# Fitting a nanobody to a bacterial cupin domain

The surface this nanobody covers is a set of beta strands bordered by loops, on a bacterial (S)-ureidoglycine aminohydrolase cupin domain-containing protein. The strands display aromatic rings, histidines and valines among charged side chains, while the loops carry several acidic residues.

Target sequence: MANSQESKIIKPTKITKDDAAGMLFERDDVTETTHPDGHETAEVTSMSSSDGKFHSGMYRSTKTRFEISEPYGVDEFMYFLSGSVTLTSKDGSVMTVHAGEAITMPKEWTGTWETDGFEKIWVVHSSDD

Starting nanobody: QVQLVESGGALVQPGGSLRLSCAASGFTYGLSITRWYRQAPGKEREWVAYITSRINTKSYEDSVKGRFTISRDDARNTVYLQMNSLKPEDTAVYYCAKHSIHDPHGEDISWGQGTQVTVSS

Structure prediction before any mutation:
């Protein structure tokens, strides 16, 4: 098995202004999906921690609406770069998050997710072991 | 397009054990969530357990906590549901679904055949 003999140098990972403006979505490892309802998404991971418990990246979606009837499944910080998302929680309360705003999505959340399109920077963390 | 195949369902006696498998093929997400659901005759489909890839988050519906264990084998692109101390109430068709953590509709959920679990004496 081929093995690298050189120690990996630990450096911070940056999402540059150009990345945030869209260049990060030009990487070869971007996941682009056309979904059954016709909406399109792109997902790219910028950083994964060595223990696999912390990840950050960028995500974009076109217009869509869906019900999240089971728990969201991850605790996620989201900073919106463009567009907006409207969230309706179980009790009927409504929140719209616009570009320049952020939310933390709890993993237990259920509700309705609706958007005409958006781009976000995201961070997810898992505490399990 | 991700394709999922469930297997491992059987007829067992109360108190017995089964292990279900959810094998994924085709495109896989970098960060994904796999959920097991079940549907008993005349009932609505309900989620049972889920696990994330790489992030290693697991969670269970209250009625199965302590009895069911979800796990994954990333090399085989397969998620398992170990079901212990089975009860007649666990009788259902079991389905799996997989999607990106950022899009709960990020997979083509097929409510096809699933795998039948029957718990009776």

All structures and binding outcomes here are computed estimates, and none has been measured. Numbering runs sequentially along each chain, without an antibody scheme.

At the start, the binder's CDR3 loop lies against target H35, E43, F66 and W122, and CDR2 meets target H55, P71, G73 and V124. CDR1 and the framework add contacts, including to target E70. Each trial alters the parent, meaning the best design so far.

## 1. N56S and H105K

Here N56S with H105K is predicted to keep binding about steady, so the parent stays. Binder N56 hydrogen-bonds to target D128, whereas the shorter serine only grazes target S126. Lysine at 105 trades the histidine's contacts with target F66 and E67 for one with E70. The losses may be minor or may be offset.

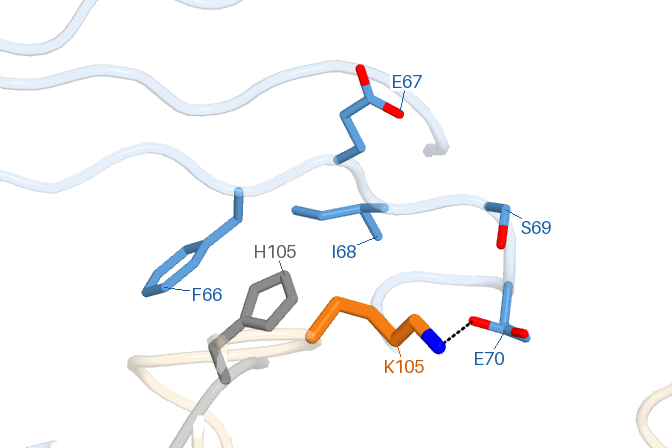
H105K near target F66, E67 and E70, with the old side chain gray, the new one orange and target residues blue. The close-ups each come from a single predicted structure, whose polar contacts are dashed; the text counts only contacts that most of the models share.

## 2. T57I

T57I renders the modelled binder less sticky toward the target and is dropped. Binder T57 only brushes target G73 and S126, and the isoleucine variant cannot be placed reliably, so the contacts leave this loss unexplained.

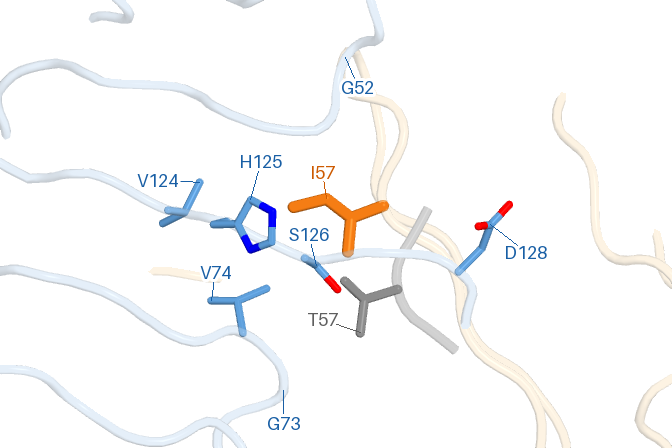
T57I with target G73, V124 and S126.

## 3. D103L

Introduced into the parent, D103L produces little net change in predicted binding and is not kept. Aspartate's hydrogen bonds to target H35 and H39 give way to leucine resting against target F66. Hydrophobic contact plausibly compensates for the lost polar bonds.

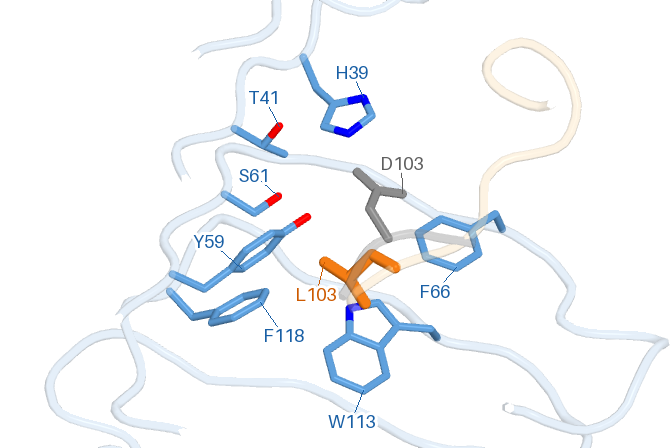
D103L among target H39, Y59 and F66.

## 4. D108S

Adding D108S to the binder is expected to make binding tighter. The aspartate hardly reaches target P36, while serine sits against target H35 and hydrogen-bonds to it. A small, neutral side chain may fit here more easily, even though binder E107 now approaches the like charge of target D37. D108S is carried forward.

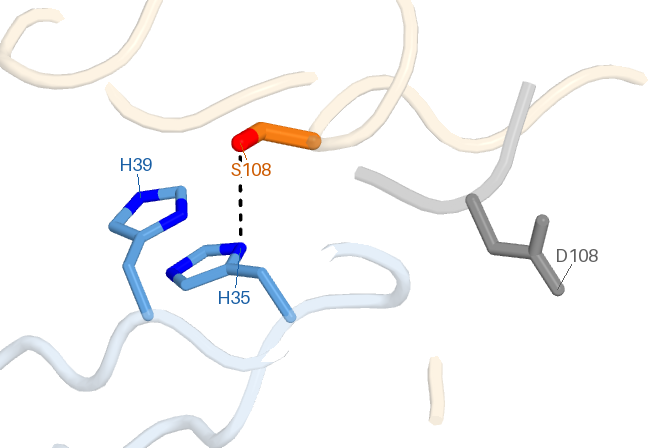
D108S beside target H35 and H39, with the old binder overlaid on the new pose.

## 5. R54Y and P104E

When introduced together, R54Y and P104E greatly impair predicted binding and are dropped. In the parent, binder R54 hydrogen-bonds to target S48 and leans on target H55, while binder P104 nestles against target F66, I68 and Y72. The variant has no dependable pose. A charge in that hydrophobic patch is a likely cost, but the tyrosine could also contribute.

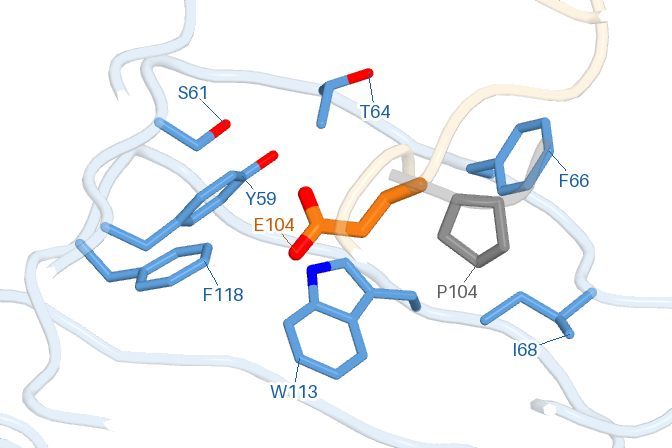
P104E with target Y59, F66 and I68.

## 6. R54L and H105N

Here R54L with H105N lowers computed binding, and the parent stands. Leucine keeps contact with target H55 but cannot make arginine's hydrogen bond to target S48. Asparagine stays on target F66 and adds a hydrogen bond to target T64. The lost S48 bond may matter, although the pairing hides each change's share.

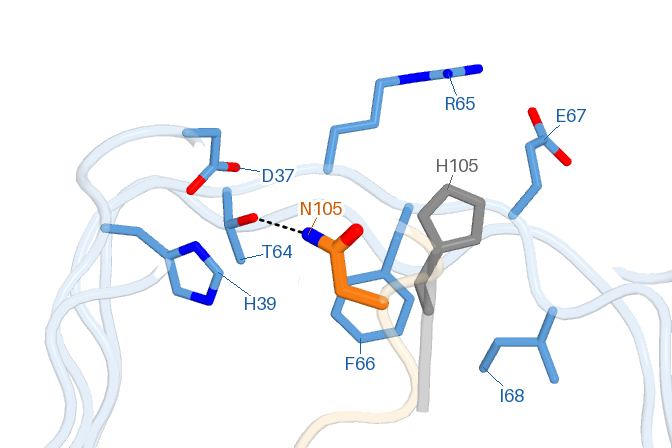
H105N near target T64 and F66.

## 7. S100G and D103T

S100G and D103T leave the modelled binder about as sticky as before, and neither is kept. Glycine gives up serine's hydrogen bond to target E43. Threonine remains against target H35 and switches its hydrogen bond from target H39 to Y59. Binder H105 also moves from target F66 to I68 and E70, suggesting that CDR3 can settle in comparable ways.

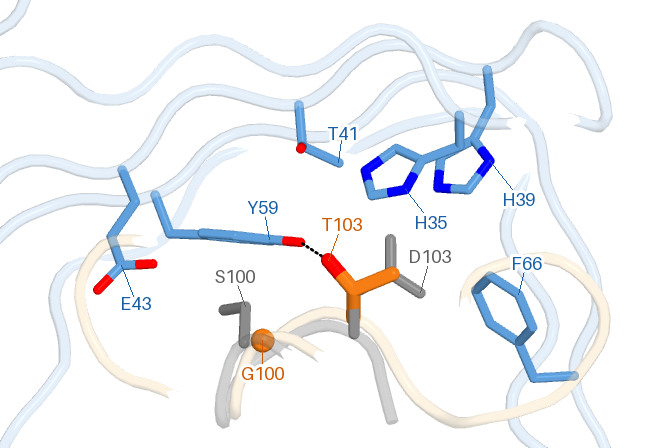
D103T and S100G with target H35, H39, E43 and Y59.

## 8. I55L

Introduced into the parent, I55L produces a predicted gain in binding. Leucine keeps isoleucine's contacts with target H55, V124 and S126, reaches target K53 and H125, and hydrogen-bonds through its backbone to S126. The side chains are isomers, so the benefit probably comes from shape: leucine branches farther from the backbone. I55L joins the parent.

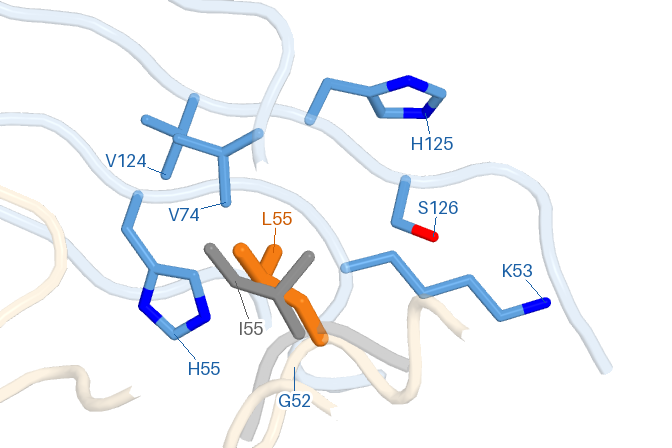
I55L with target K53, H55, V124, H125 and S126.

## 9. Y50E

Adding Y50E is expected to make binding far weaker, so it is discarded. Binder Y50 lies against target P71 and G73, and the variant finds no reliable placement. Proline and glycine offer a good surface for an aromatic ring, but probably little to repay stripping water from a carboxylate.

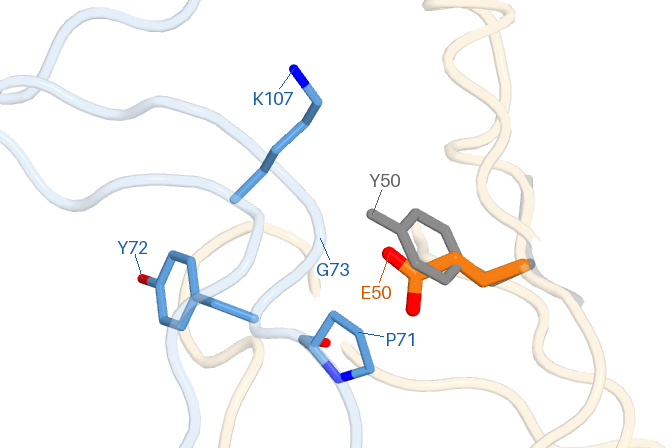
Y50E near target P71, G73 and K107, with the variant overlaid on the earlier design's pose.

## 10. L55S and H105Q

When introduced into this binder, L55S and H105Q severely impair modelled binding, and both are dropped. Serine touches only target G52 and K53, abandoning leucine's contacts with target H55 and V124 through S126. Glutamine keeps target F66 and exchanges a hydrogen bond to the target R65 backbone for bonds to H39 and T64. Lost hydrophobic packing at binder position 55 is the likelier cause, though it is not isolated.

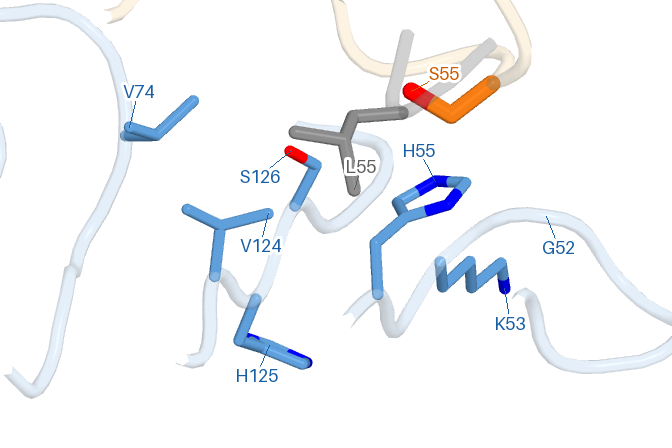
L55S with target G52, K53, H55 and V124.

## 11. N56F

Here N56F lowers predicted binding and is not retained. Asparagine rests on target D129, whereas phenylalanine turns to target G52 and K53. Despite a new backbone hydrogen bond to target S126, the ring seems to crowd its neighbours: binder L55 loses target K53 and H125, and binder T57 loses its own bond to S126.

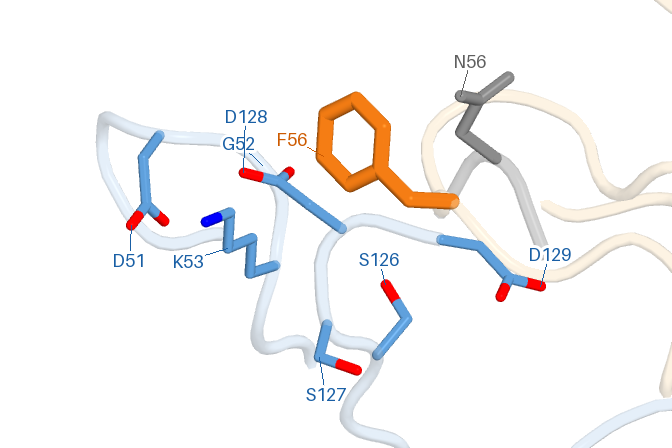
N56F among target G52, K53, S126 and D129.

## 12. N56G and G106P

N56G and G106P render the modelled binder far stickier, and both enter the parent. Glycine at 56 gives up target D129 and only skims target S126 and D128. Proline at 106 meets target F66, where glycine had no stable partner. Binder H105 and E107 also gain hydrogen bonds to target D37. Glycine may relax the CDR2 turn while proline stiffens CDR3, but the credit belongs to the pair.

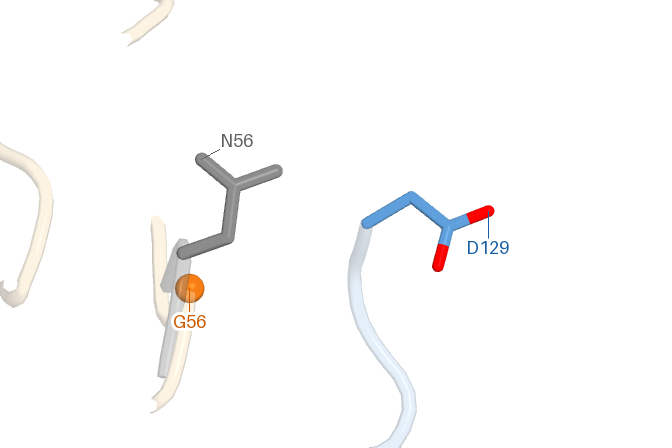
N56G beside target D129.

## 13. L31V and Y50R

Introduced into the parent, L31V and Y50R produce a large predicted loss in binding and are discarded. Binder L31 lies against target H55 and W122, and binder Y50 contacts target G73 and hydrogen-bonds to its backbone. The variant's pose is uncertain. Valine may be too short and arginine a poor stand-in for the ring, but their effects cannot be separated.

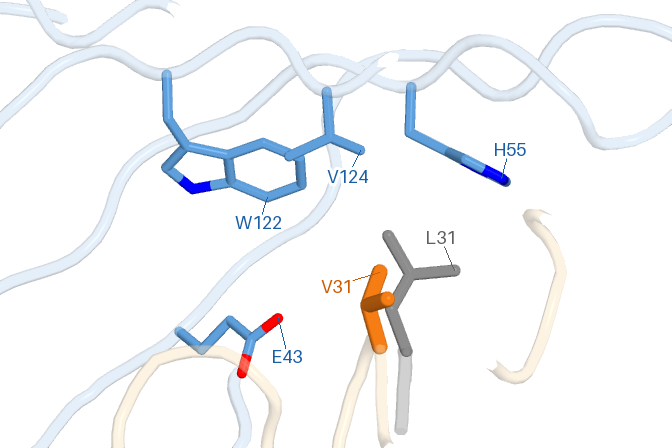
L31V with target H55 and W122.

## 14. R54H and S108D

Adding R54H and S108D is expected to make binding weaker, so the parent stays. Histidine loses the hydrogen bond to target S48 and scarcely meets target H55. Aspartate keeps serine's contacts with target H35, but binder D103 loses its bonds to target H35 and H39, and binder H102 its bond to target K120. This agrees with trial 4's preference for serine, although R54H may share the cost.

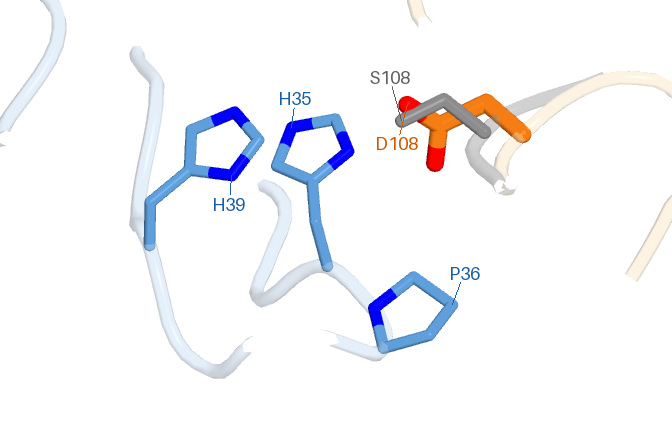
S108D near target H35, P36 and H39.

## 15. R35N

When introduced into this binder, R35N impairs computed binding and is dropped. Arginine hydrogen-bonds to the backbone of target P71 and Y72, while asparagine, probably too short, makes no lasting target contact. Binder W47 also slips off target P71.

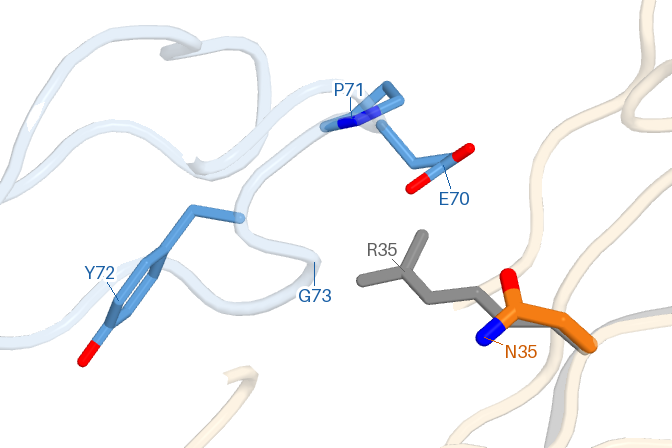
R35N with target E70, P71 and Y72.

## 16. R54N and K58Y

Here R54N with K58Y raises predicted binding, and both are carried forward. Asparagine gives up target S48 but hydrogen-bonds through its backbone to target H55, so the S48 bond appears dispensable. Tyrosine lies against target D128, replacing a backbone hydrogen bond. Farther away, binder Y29 gains contacts with target T33 and E43. Either change could drive the improvement.

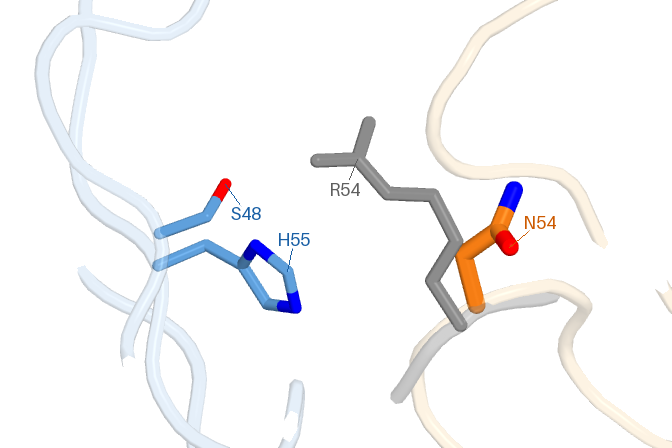
R54N beside target S48 and H55.

## 17. S100R and P106F

S100R and P106F render the modelled binder less sticky and are not kept. Arginine trades serine's hydrogen bond to target E43 for contact with target T31, and phenylalanine loses proline's light touch on target F66. Binder F27 loses target T31, and binder Y29 loses target T33 and E43. Arginine may be displacing CDR1, though removing proline could also loosen CDR3.

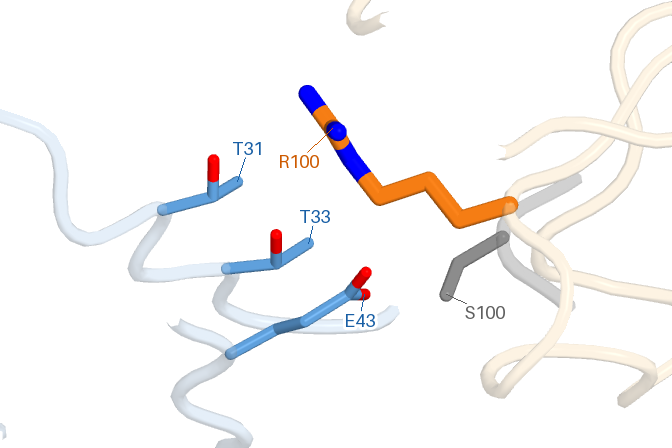
S100R with target T31, T33 and E43.

## 18. Y50F

Introduced into the parent, Y50F produces a loss in predicted binding, so tyrosine stays. The ring still covers target P71 and G73, but without its hydroxyl it cannot hydrogen-bond to the G73 backbone. That bond probably matters, though binder Y29 also loses its bond to target T33.

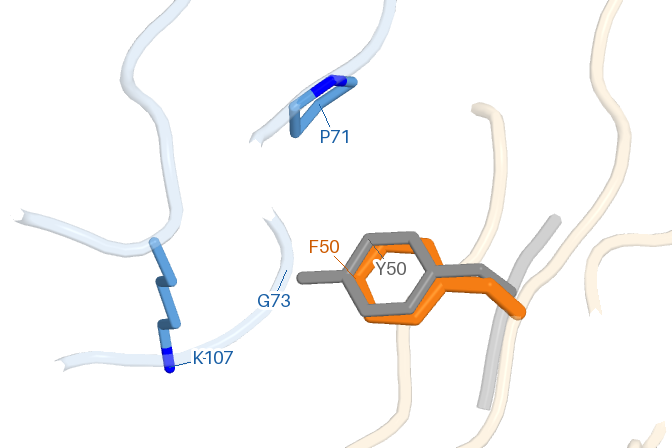
Y50F near target P71, G73 and K107.

## The best design and what this target wants

The best design overall comes from trial 16. It carries R54N, I55L, N56G, K58Y, G106P and D108S, ranks far above the start in predicted binding, and has a confidently modelled interface.

Final nanobody: QVQLVESGGALVQPGGSLRLSCAASGFTYGLSITRWYRQAPGKEREWVAYITSNLGTYSYEDSVKGRFTISRDDARNTVYLQMNSLKPEDTAVYYCAKHSIHDPHPESISWGQGTQVTVSS

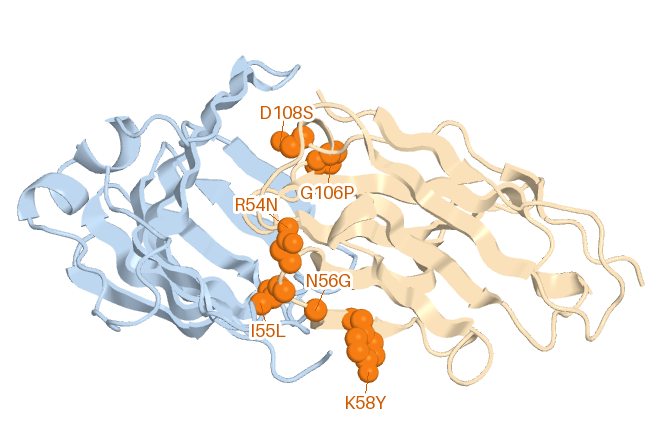
The final complex, with the target pale blue, the binder pale orange and side chains that differ from the start as orange spheres.

The predictions favor binder side chains that can hydrogen-bond to the target backbone from P71 to G73: arginine at 35 and tyrosine, hydroxyl included, at 50. They also favor leucine at binder position 55, against target V124 through S126, and serine at 108, beside target H35. Single changes support each of these. Binder G56 with P106, and N54 with Y58, are supported only as pairs.

Binder L31, I101, H102 and P104 cover the target's aromatic and aliphatic strand residues, and binder Y37 and W47 meet target E70, though none is tested alone. Binder position 103 is more forgiving, accepting aspartate or leucine.

In the binder, the predictions disfavor glutamate or phenylalanine at 50, asparagine at 35, phenylalanine at 56 and isoleucine at 57. With less certainty, because the evidence comes from paired changes, they also argue against a small polar residue at 55, a negative charge at 104 and bulky side chains at 100 and 106.